The target is serine O-acetyltransferase from Alteromonas.

Target sequence: MIIQHVNRVYNGCVIGVNADFGEGFVIMHPIGVVINSKVKGGINITLESGVVMGDEKGMSPSLGSHIFIGAGAKVFGPITVGDNVKVGANAVVVKDVESNKTALGIPAKSK

Starting binder sequence: SSEDQENDLERFQQTPEGARLASAVQAALQAAEEAGEPNPEARRAVDRALIRLLPAFFEWRRRNQ

Modelled complex:
């Protein structure tokens, strides 16, 4: 089964073959973007360059809809990112982010 | 839980190793800000610092759980 071991490369980004996003998924600058194959998301998710969404102990983030993730942000583990969330550049998100919040910093805090 | 993970990351950054790695991340972030604009080399430097911090954090967390 070669599909399970193949990451897609598009302008320097790697997206796991089972990663699943709704319509309106946009990577504005795909260089450095890495998305684990277990990541699920809703509609209208926009990523900047260098965004990594990865697993922790085999579990990956679950995202809602209408999300913007700033350049270099890292989103890790079995967390839920709600709807209408903005993640600041270079933020490290390792905790659930409630809908309609902005997450900034290392570790990221919701505001 | 995700709150335990957040608290653990804060605690790790207070250890000698975590503080050194977090300081390197902050230095890379400051240098990237001074470079301005999208800058691939600055982006890579920030990513290299985070790639050192985050694996070290997860390894530390595993040892302390």
């Amino acid at each position: 089964m070669i599909i399970q071991h193949v990451n897609r490369v598009y302008n320097g980004c790697v997206i796991g073959v089972n990663a699943d996003f709704g319509e309106g998924f946009v990577i504005m600058h795909p260089i450095g973007v890495v998305i684990n194959s277990k990541v699920k998301g809703g509609i209208n998710i926009t990523l900047e360059s260098g965004v990594v969404m990865g697993d922790e102990k085999g579990m990956s983030p679950s995202l809602g809809s209408h999300i913007f993730i700033g350049a270099g942000a890292k989103v890790f583990g079995p967390i839920t990112v709600g709807d209408n969330v903005k993640v600041g550049a270079n933020a490290v998100v390792v905790k659930d982010v409630e809908s309609n919040k902005t997450a900034l910093g290392i570790p990221a805090k919701s505001k | 839980s995700s709150e335990d993970q957040e608290n653990d990351l804060e605690r790790f950054q207070q250890t000698p190793e975590g503080a050194r790695l977090a300081s390197a991340v902050q230095a890379a972030l400051q240098a990237a800000e001074e470079a301005g604009e999208p800058n691939p080399e600055a982006r890579r430097a920030v990513d290299r610092a985070l790639i050192r911090l985050l694996p070290a954090f997860f390894e530390w967390r595993r040892r302390n759980q």

Every structure and outcome here is a computed prediction, not a laboratory measurement.

Does E6->F + L9->I hurt binding? In the binder's first helix, E6 lies against the target's K95, P107 and K109, forming salt bridges with the lysines, while L9 rests on P107. Yes, it hurts predicted binding, and the starting design remains the incumbent. No reliable pose emerges. Losing the charge pairs or reshaping the proline contact could be responsible, but this trial cannot separate them.

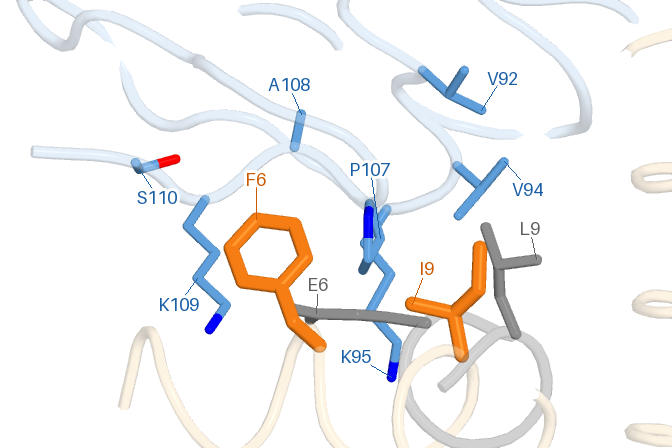
E6->F + L9->I near the target's K95, P107 and K109, with old side chains gray, new ones orange and target residues blue. Each close-up shows one of several predicted models, with close polar atoms joined by dashes; the description keeps to bonds found in a majority of the models.

Real talk, is L9->R + Q26->M bad news for binding? L9 sits on the target's P107, and Q26, in the second helix, only grazes the target's I106. Yes, predicted binding suffers, and the binder has no dependable placement. A charged arginine plausibly suits the nonpolar proline ring poorly, though Q26->M may share the blame.

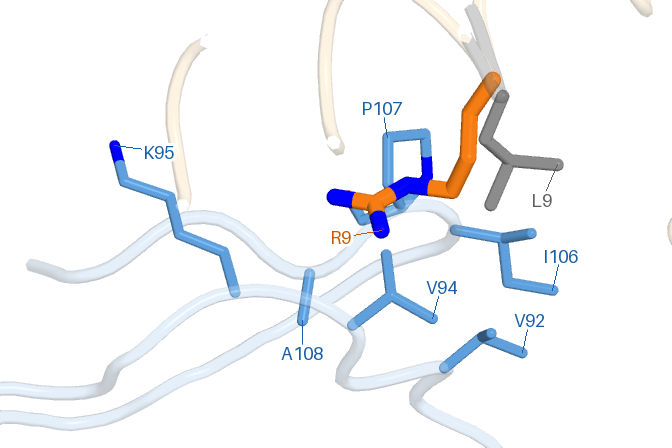
L9->R, overlaid on the earlier pose, near the target's V92, V94, I106 and P107.

Might E10->K make this a weaker binder? E10, in the first helix, touches the target's P107 and pairs with its K109. Yes, it is predicted to be weaker, with no trustworthy pose. The likely cost, in this design at least, is that an attraction to K109 becomes a repulsion.

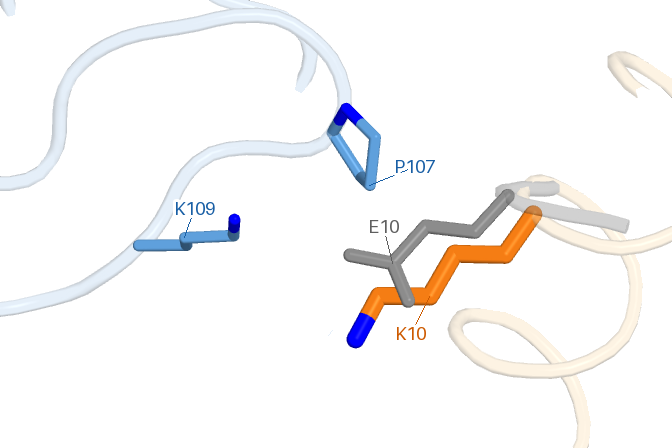
E10->K beside the target's P107 and K109.

Does E3->D hurt binding? E3, near the start of the first helix, leans on the target's K95. No, predicted binding is essentially unchanged, and the incumbent stays. The shorter aspartate forms a salt bridge with K95, apparently a fair exchange for the earlier contact.

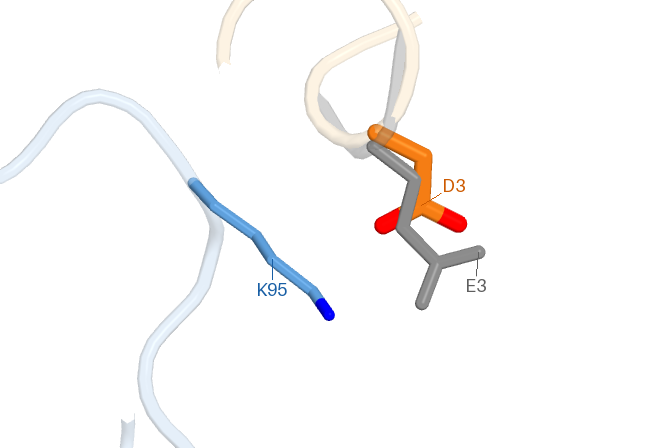
E3->D beside the target's K95.

Is R61->Y bad news for binding? R61, late in the third helix, sits close to the target's K57, another positive charge. Yes, predicted binding suffers, and the complex cannot be placed with confidence. Removing a repulsion sounds helpful, so the old contact does not explain this. Perhaps the arginine is useful because the target's acidic E56 is also nearby.

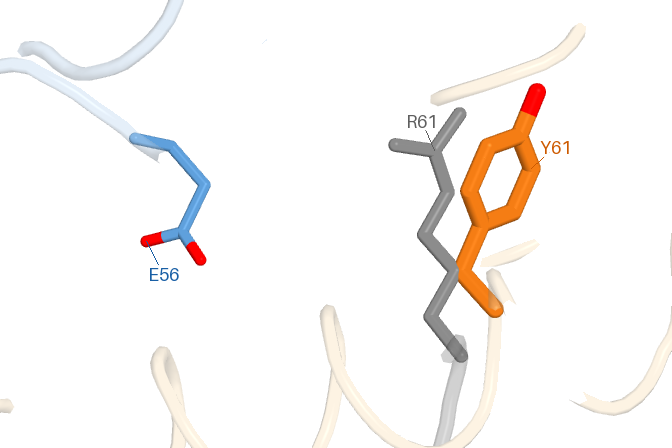
R61->Y near the target's E56.

Would R43->L weaken the binder? R43, in the third helix, lies against the target's A71 and hydrogen bonds to its N90. Yes, the prediction is a weaker binder, without a convincing pose. Leucine is shorter and its side chain cannot hydrogen bond, so it probably fits this polar patch less well.

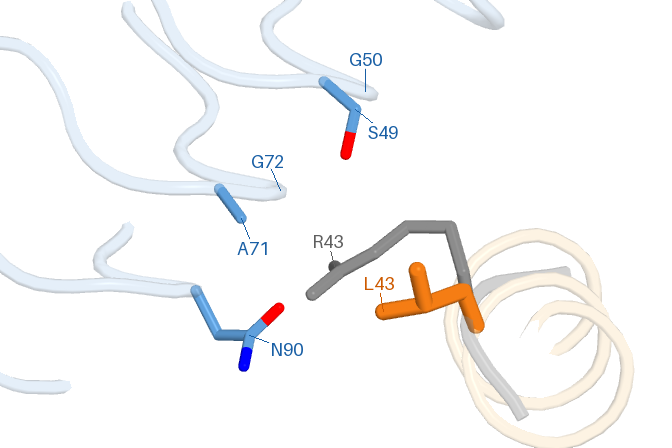
R43->L, overlaid on the earlier pose, near the target's A71, G72 and N90.

Does L9->F + F58->H hurt binding? L9 covers the target's P107, while F58, in the third helix, presses against the target's E56 and F76. Yes, it hurts predicted binding, and no clear arrangement is found. Phenylalanine may be too bulky at position 9, or histidine too polar to partner F76; either mutation could account for the loss.

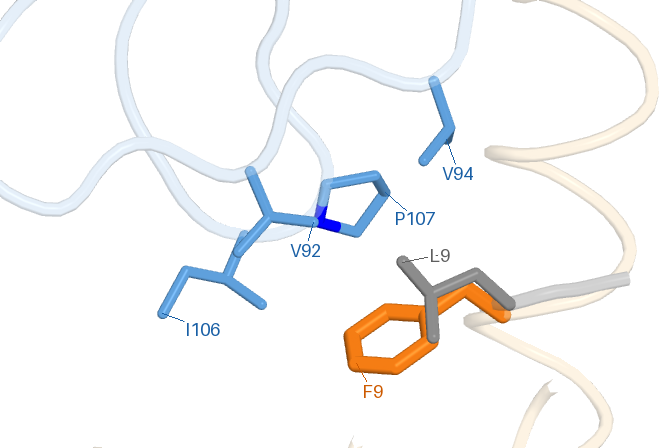
L9->F, overlaid on the earlier pose, near the target's V92, V94, I106 and P107.

Real talk, is Q5->R bad news? Q5, in the first helix, touches the target's V94 and hydrogen bonds to its backbone. No, good news: predicted binding rises, and this becomes the incumbent. R5 keeps both interactions with V94, adds contact with the target's P78 and forms a salt bridge with its E56. Arginine's length likely lets it do the old job while reaching a complementary charge.

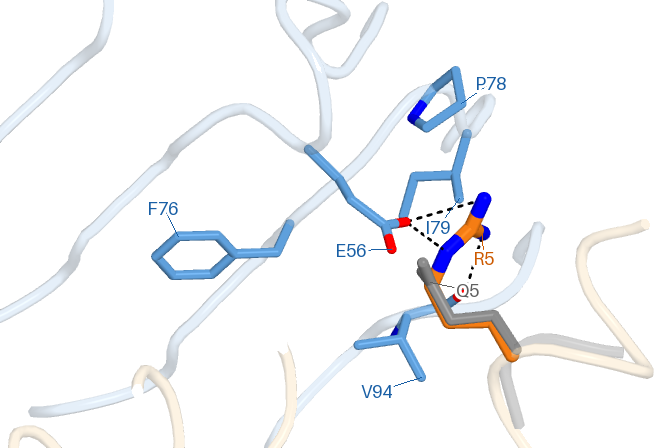
Q5->R among the target's E56, P78 and V94.

Might I51->M make this a weaker binder? I51, in the third helix, has no consistent contact with the target. Not weaker; predicted to be much stronger, in fact, and the mutation joins R5 in the incumbent. M51 settles against the target's K74, on one of its strands. A lysine has a long hydrocarbon stem beneath its charge, and flexible, unbranched methionine can probably reach that surface where isoleucine cannot.

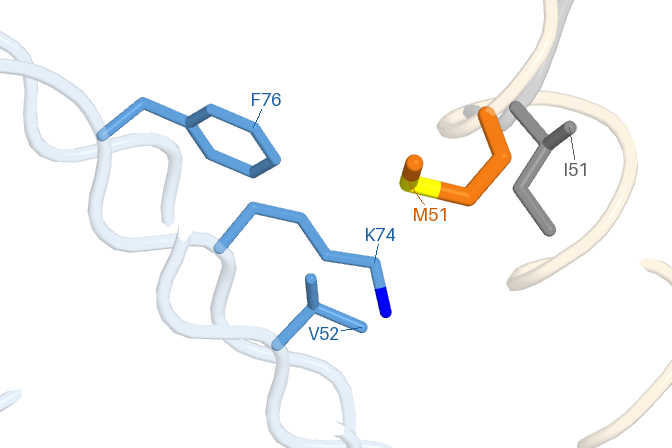
I51->M near the target's V52, K74 and F76.

Does E3->W hurt binding? In the incumbent, E3 forms a salt bridge with the target's K95. Yes, predicted binding falls, and the mutation is dropped. W3 finds no lasting partner, and other contacts shift. The binder's S2 leaves K95 and its R5 loses the target's E56 and P78, while its F57 and F58 meet the target's V94 and its R62 meets the target's K57. The bulky ring seems to unsettle how the first helix sits.

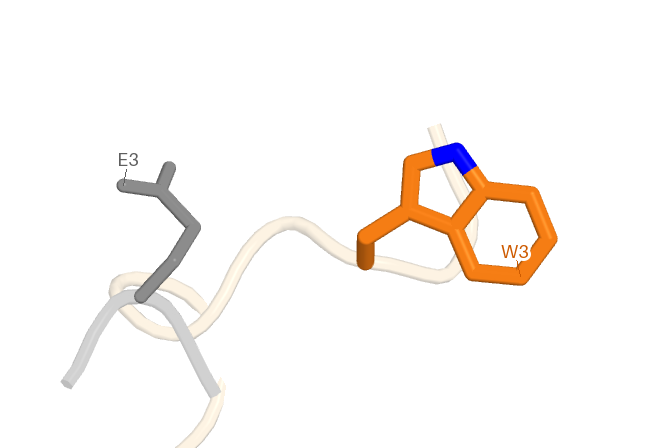
E3->W, with the old binder overlaid on the new pose and no target residue close enough to draw.

Is E6->Q + P55->S bad news for binding? E6 touches the target's P107 and pairs with its K95 and K109; P55, in the third helix, makes no regular target contact. No, good news: predicted binding rises, and both mutations enter the incumbent.

Q6 gives up the salt bridges but stays against K95 and P107 and hydrogen bonds to the backbone of the target's A108. S55 makes no regular contact either. Elsewhere, the binder's M51 spreads onto the target's V52 and F76, its E3 gains packing against K95, and its V46 leaves the target's N90. The new hydrogen bond may help, as may relieving a helix of a proline, but neither mutation can claim the gain alone.

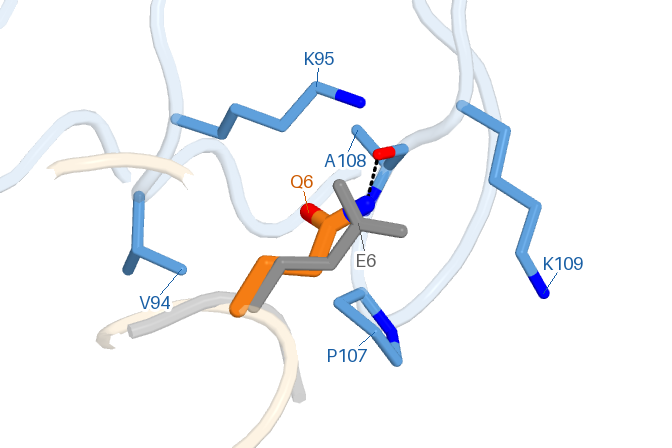
E6->Q among the target's K95, P107, A108 and K109.

Would E10->K weaken the binder in this new setting? E10 still touches the target's P107 and pairs with its K109. Not weaker, just equivalent in the prediction, so E10 stays. K10 loses the salt bridge but remains against P107. The same mutation hurt the starting design, which suggests that the improved interface depends less on this charge pair.

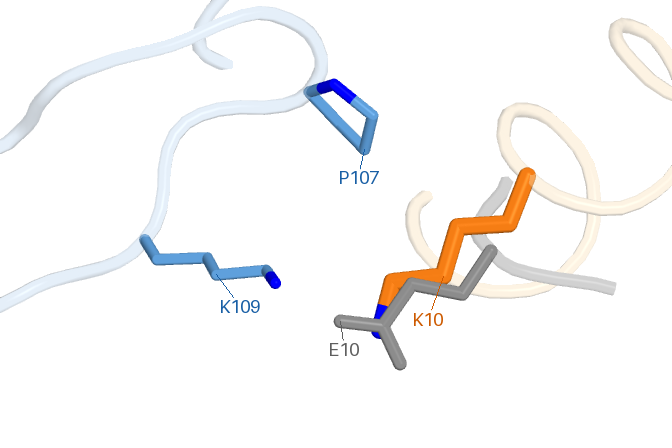
E10->K next to the target's P107 and K109.

Does D47->S hurt binding? D47, in the third helix, forms a salt bridge with the target's K74. No, predicted binding is essentially unchanged, and the incumbent holds. S47 hydrogen bonds to K74 instead. The binder's V46 and L50 pick up the target's N90 and I106 respectively, while its R43 loses the hydrogen bond to N90. A small polar partner for the lysine appears to be enough.

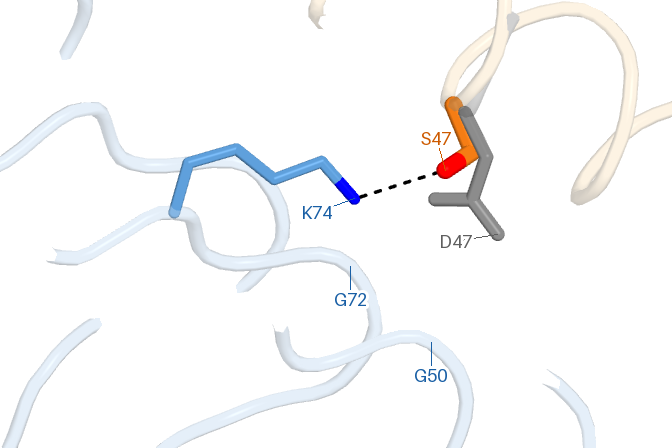
D47->S near the target's G50, G72 and K74.

Real talk, is D47->F bad news? Again the starting point is the aspartate paired with the target's K74. Yes, predicted binding suffers, and D47 stays. F47 lies against the target's G50, V52 and K74, but the binder's M51 loses the target's F76, and R43 again loses its bond to N90. The ring offers the lysine no comparable polar partner and may crowd M51, so new contacts need not mean a better interface.

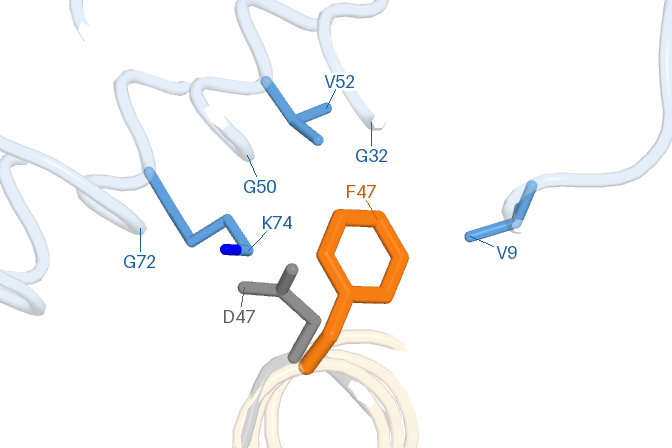
D47->F among the target's G50, V52, G72 and K74.

Might Q13->E make this a weaker binder? In the incumbent, Q13 of the first helix only brushes the target's I106 and P107. Not weaker, just equivalent as predicted, and the mutation is not kept. E13 stays just as peripheral, though the binder's E3 loses its packing against the target's K95. The added charge probably has too little contact to matter.

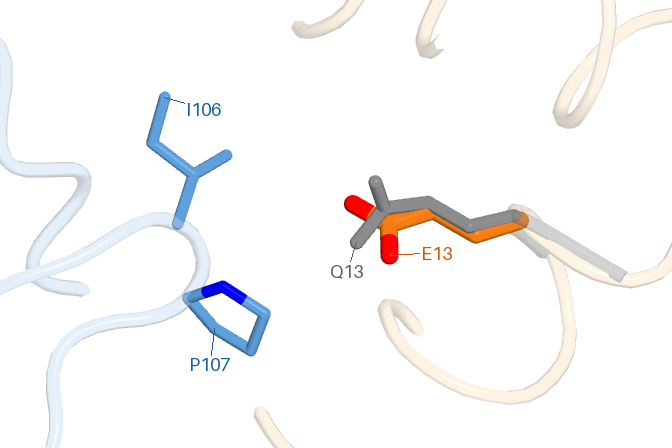
Q13->E near the target's I106 and P107.

Does D47->M hurt binding? The residue replaced is once more the salt bridge partner of the target's K74. Yes, predicted binding falls sharply, and the incumbent stands. M47 rests on the target's G50 and G72 and no longer engages K74. The binder's L50 gains the target's I106, but M51 loses F76 and R43 loses its bond to N90. Serine shed that same bond without penalty, so abandoning K74 and disturbing M51 are the likelier causes.

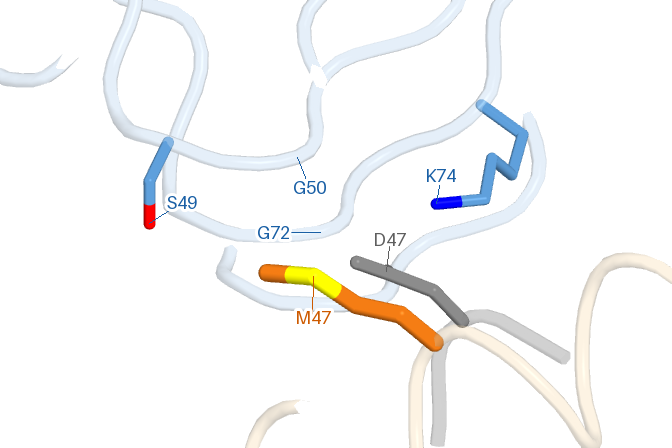
D47->M near the target's G50, G72 and K74.

Is E3->I bad news for binding? E3 both lies against the target's K95 and pairs with its charge. No, the prediction is neutral news, and E3 is retained. I3 keeps the packing without the salt bridge. Taken with aspartate and tryptophan, this suggests that staying in touch with K95 matters more than carrying a charge.

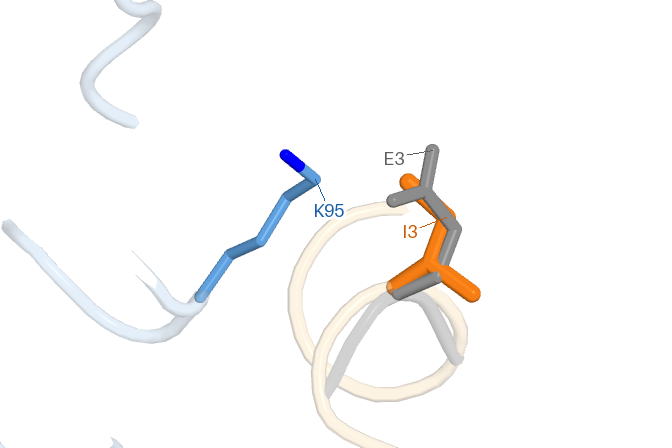
E3->I beside the target's K95.

Would L9->S weaken the binder? L9 still rests on the target's P107. Yes, it is predicted to be far weaker, with no credible pose, and L9 stays. Small, polar serine probably leaves the proline uncovered. This mutation isolates position 9, and it agrees with the losses seen when isoleucine, arginine or phenylalanine arrived there alongside another change.

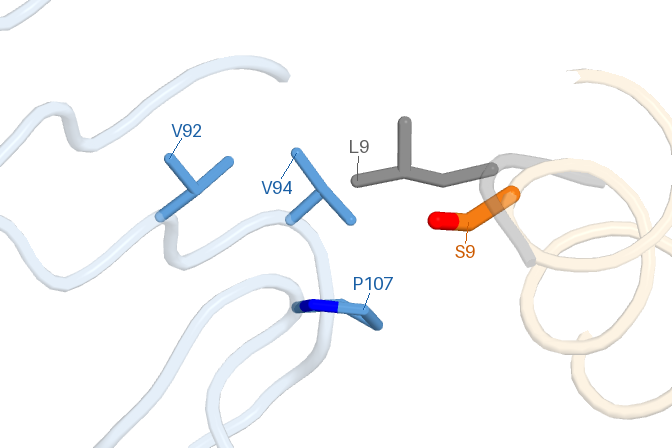
L9->S, overlaid on the earlier pose, near the target's V92, V94 and P107.

The best design overall carries Q5->R + E6->Q + I51->M + P55->S. It is predicted to bind far better than the start, with a confidently modelled interface.

Final binder sequence: SSEDRQNDLERFQQTPEGARLASAVQAALQAAEEAGEPNPEARRAVDRALMRLLSAFFEWRRRNQ

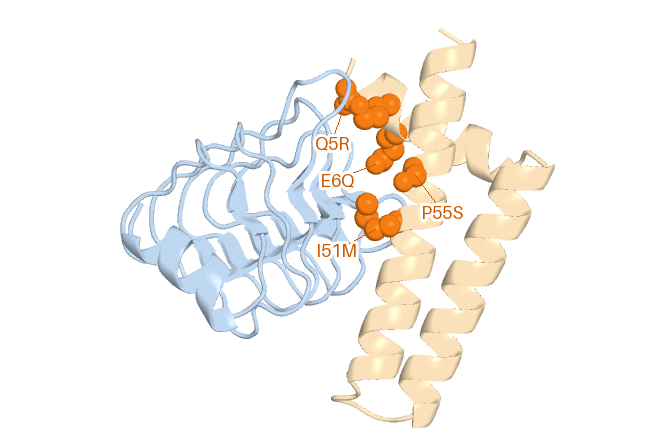
The final complex, with the target pale blue, the binder pale orange and the side chains that differ from the start as orange spheres.

So what does this target want? The predictions favor a first helix that lies along the target's loops, with leucine at binder position 9 on the target's P107 and arginine at 5 spanning the target's V94, P78 and E56. Glutamine at 6, bonded to the target's A108 backbone, and serine at 55 are favored as a pair. Position 3 accepts an acid or isoleucine against the target's K95, while 10 and 13 tolerate the charge changes tried in the improved design.

On the third helix, the predictions favor methionine at 51 across the target's V52, K74 and F76, within a nonpolar face that includes the binder's L50, L54 and F58. Position 47 needs a small polar partner for K74, either aspartate or serine. The arginines at 43 and 61 look worth keeping; in the final model they engage the target's N90 and E56 respectively. The changes to avoid are shrinking L9 to serine, putting tryptophan at 3, and placing a large nonpolar side chain at 47, where the methionine that serves so well one helical turn away is predicted to be very costly.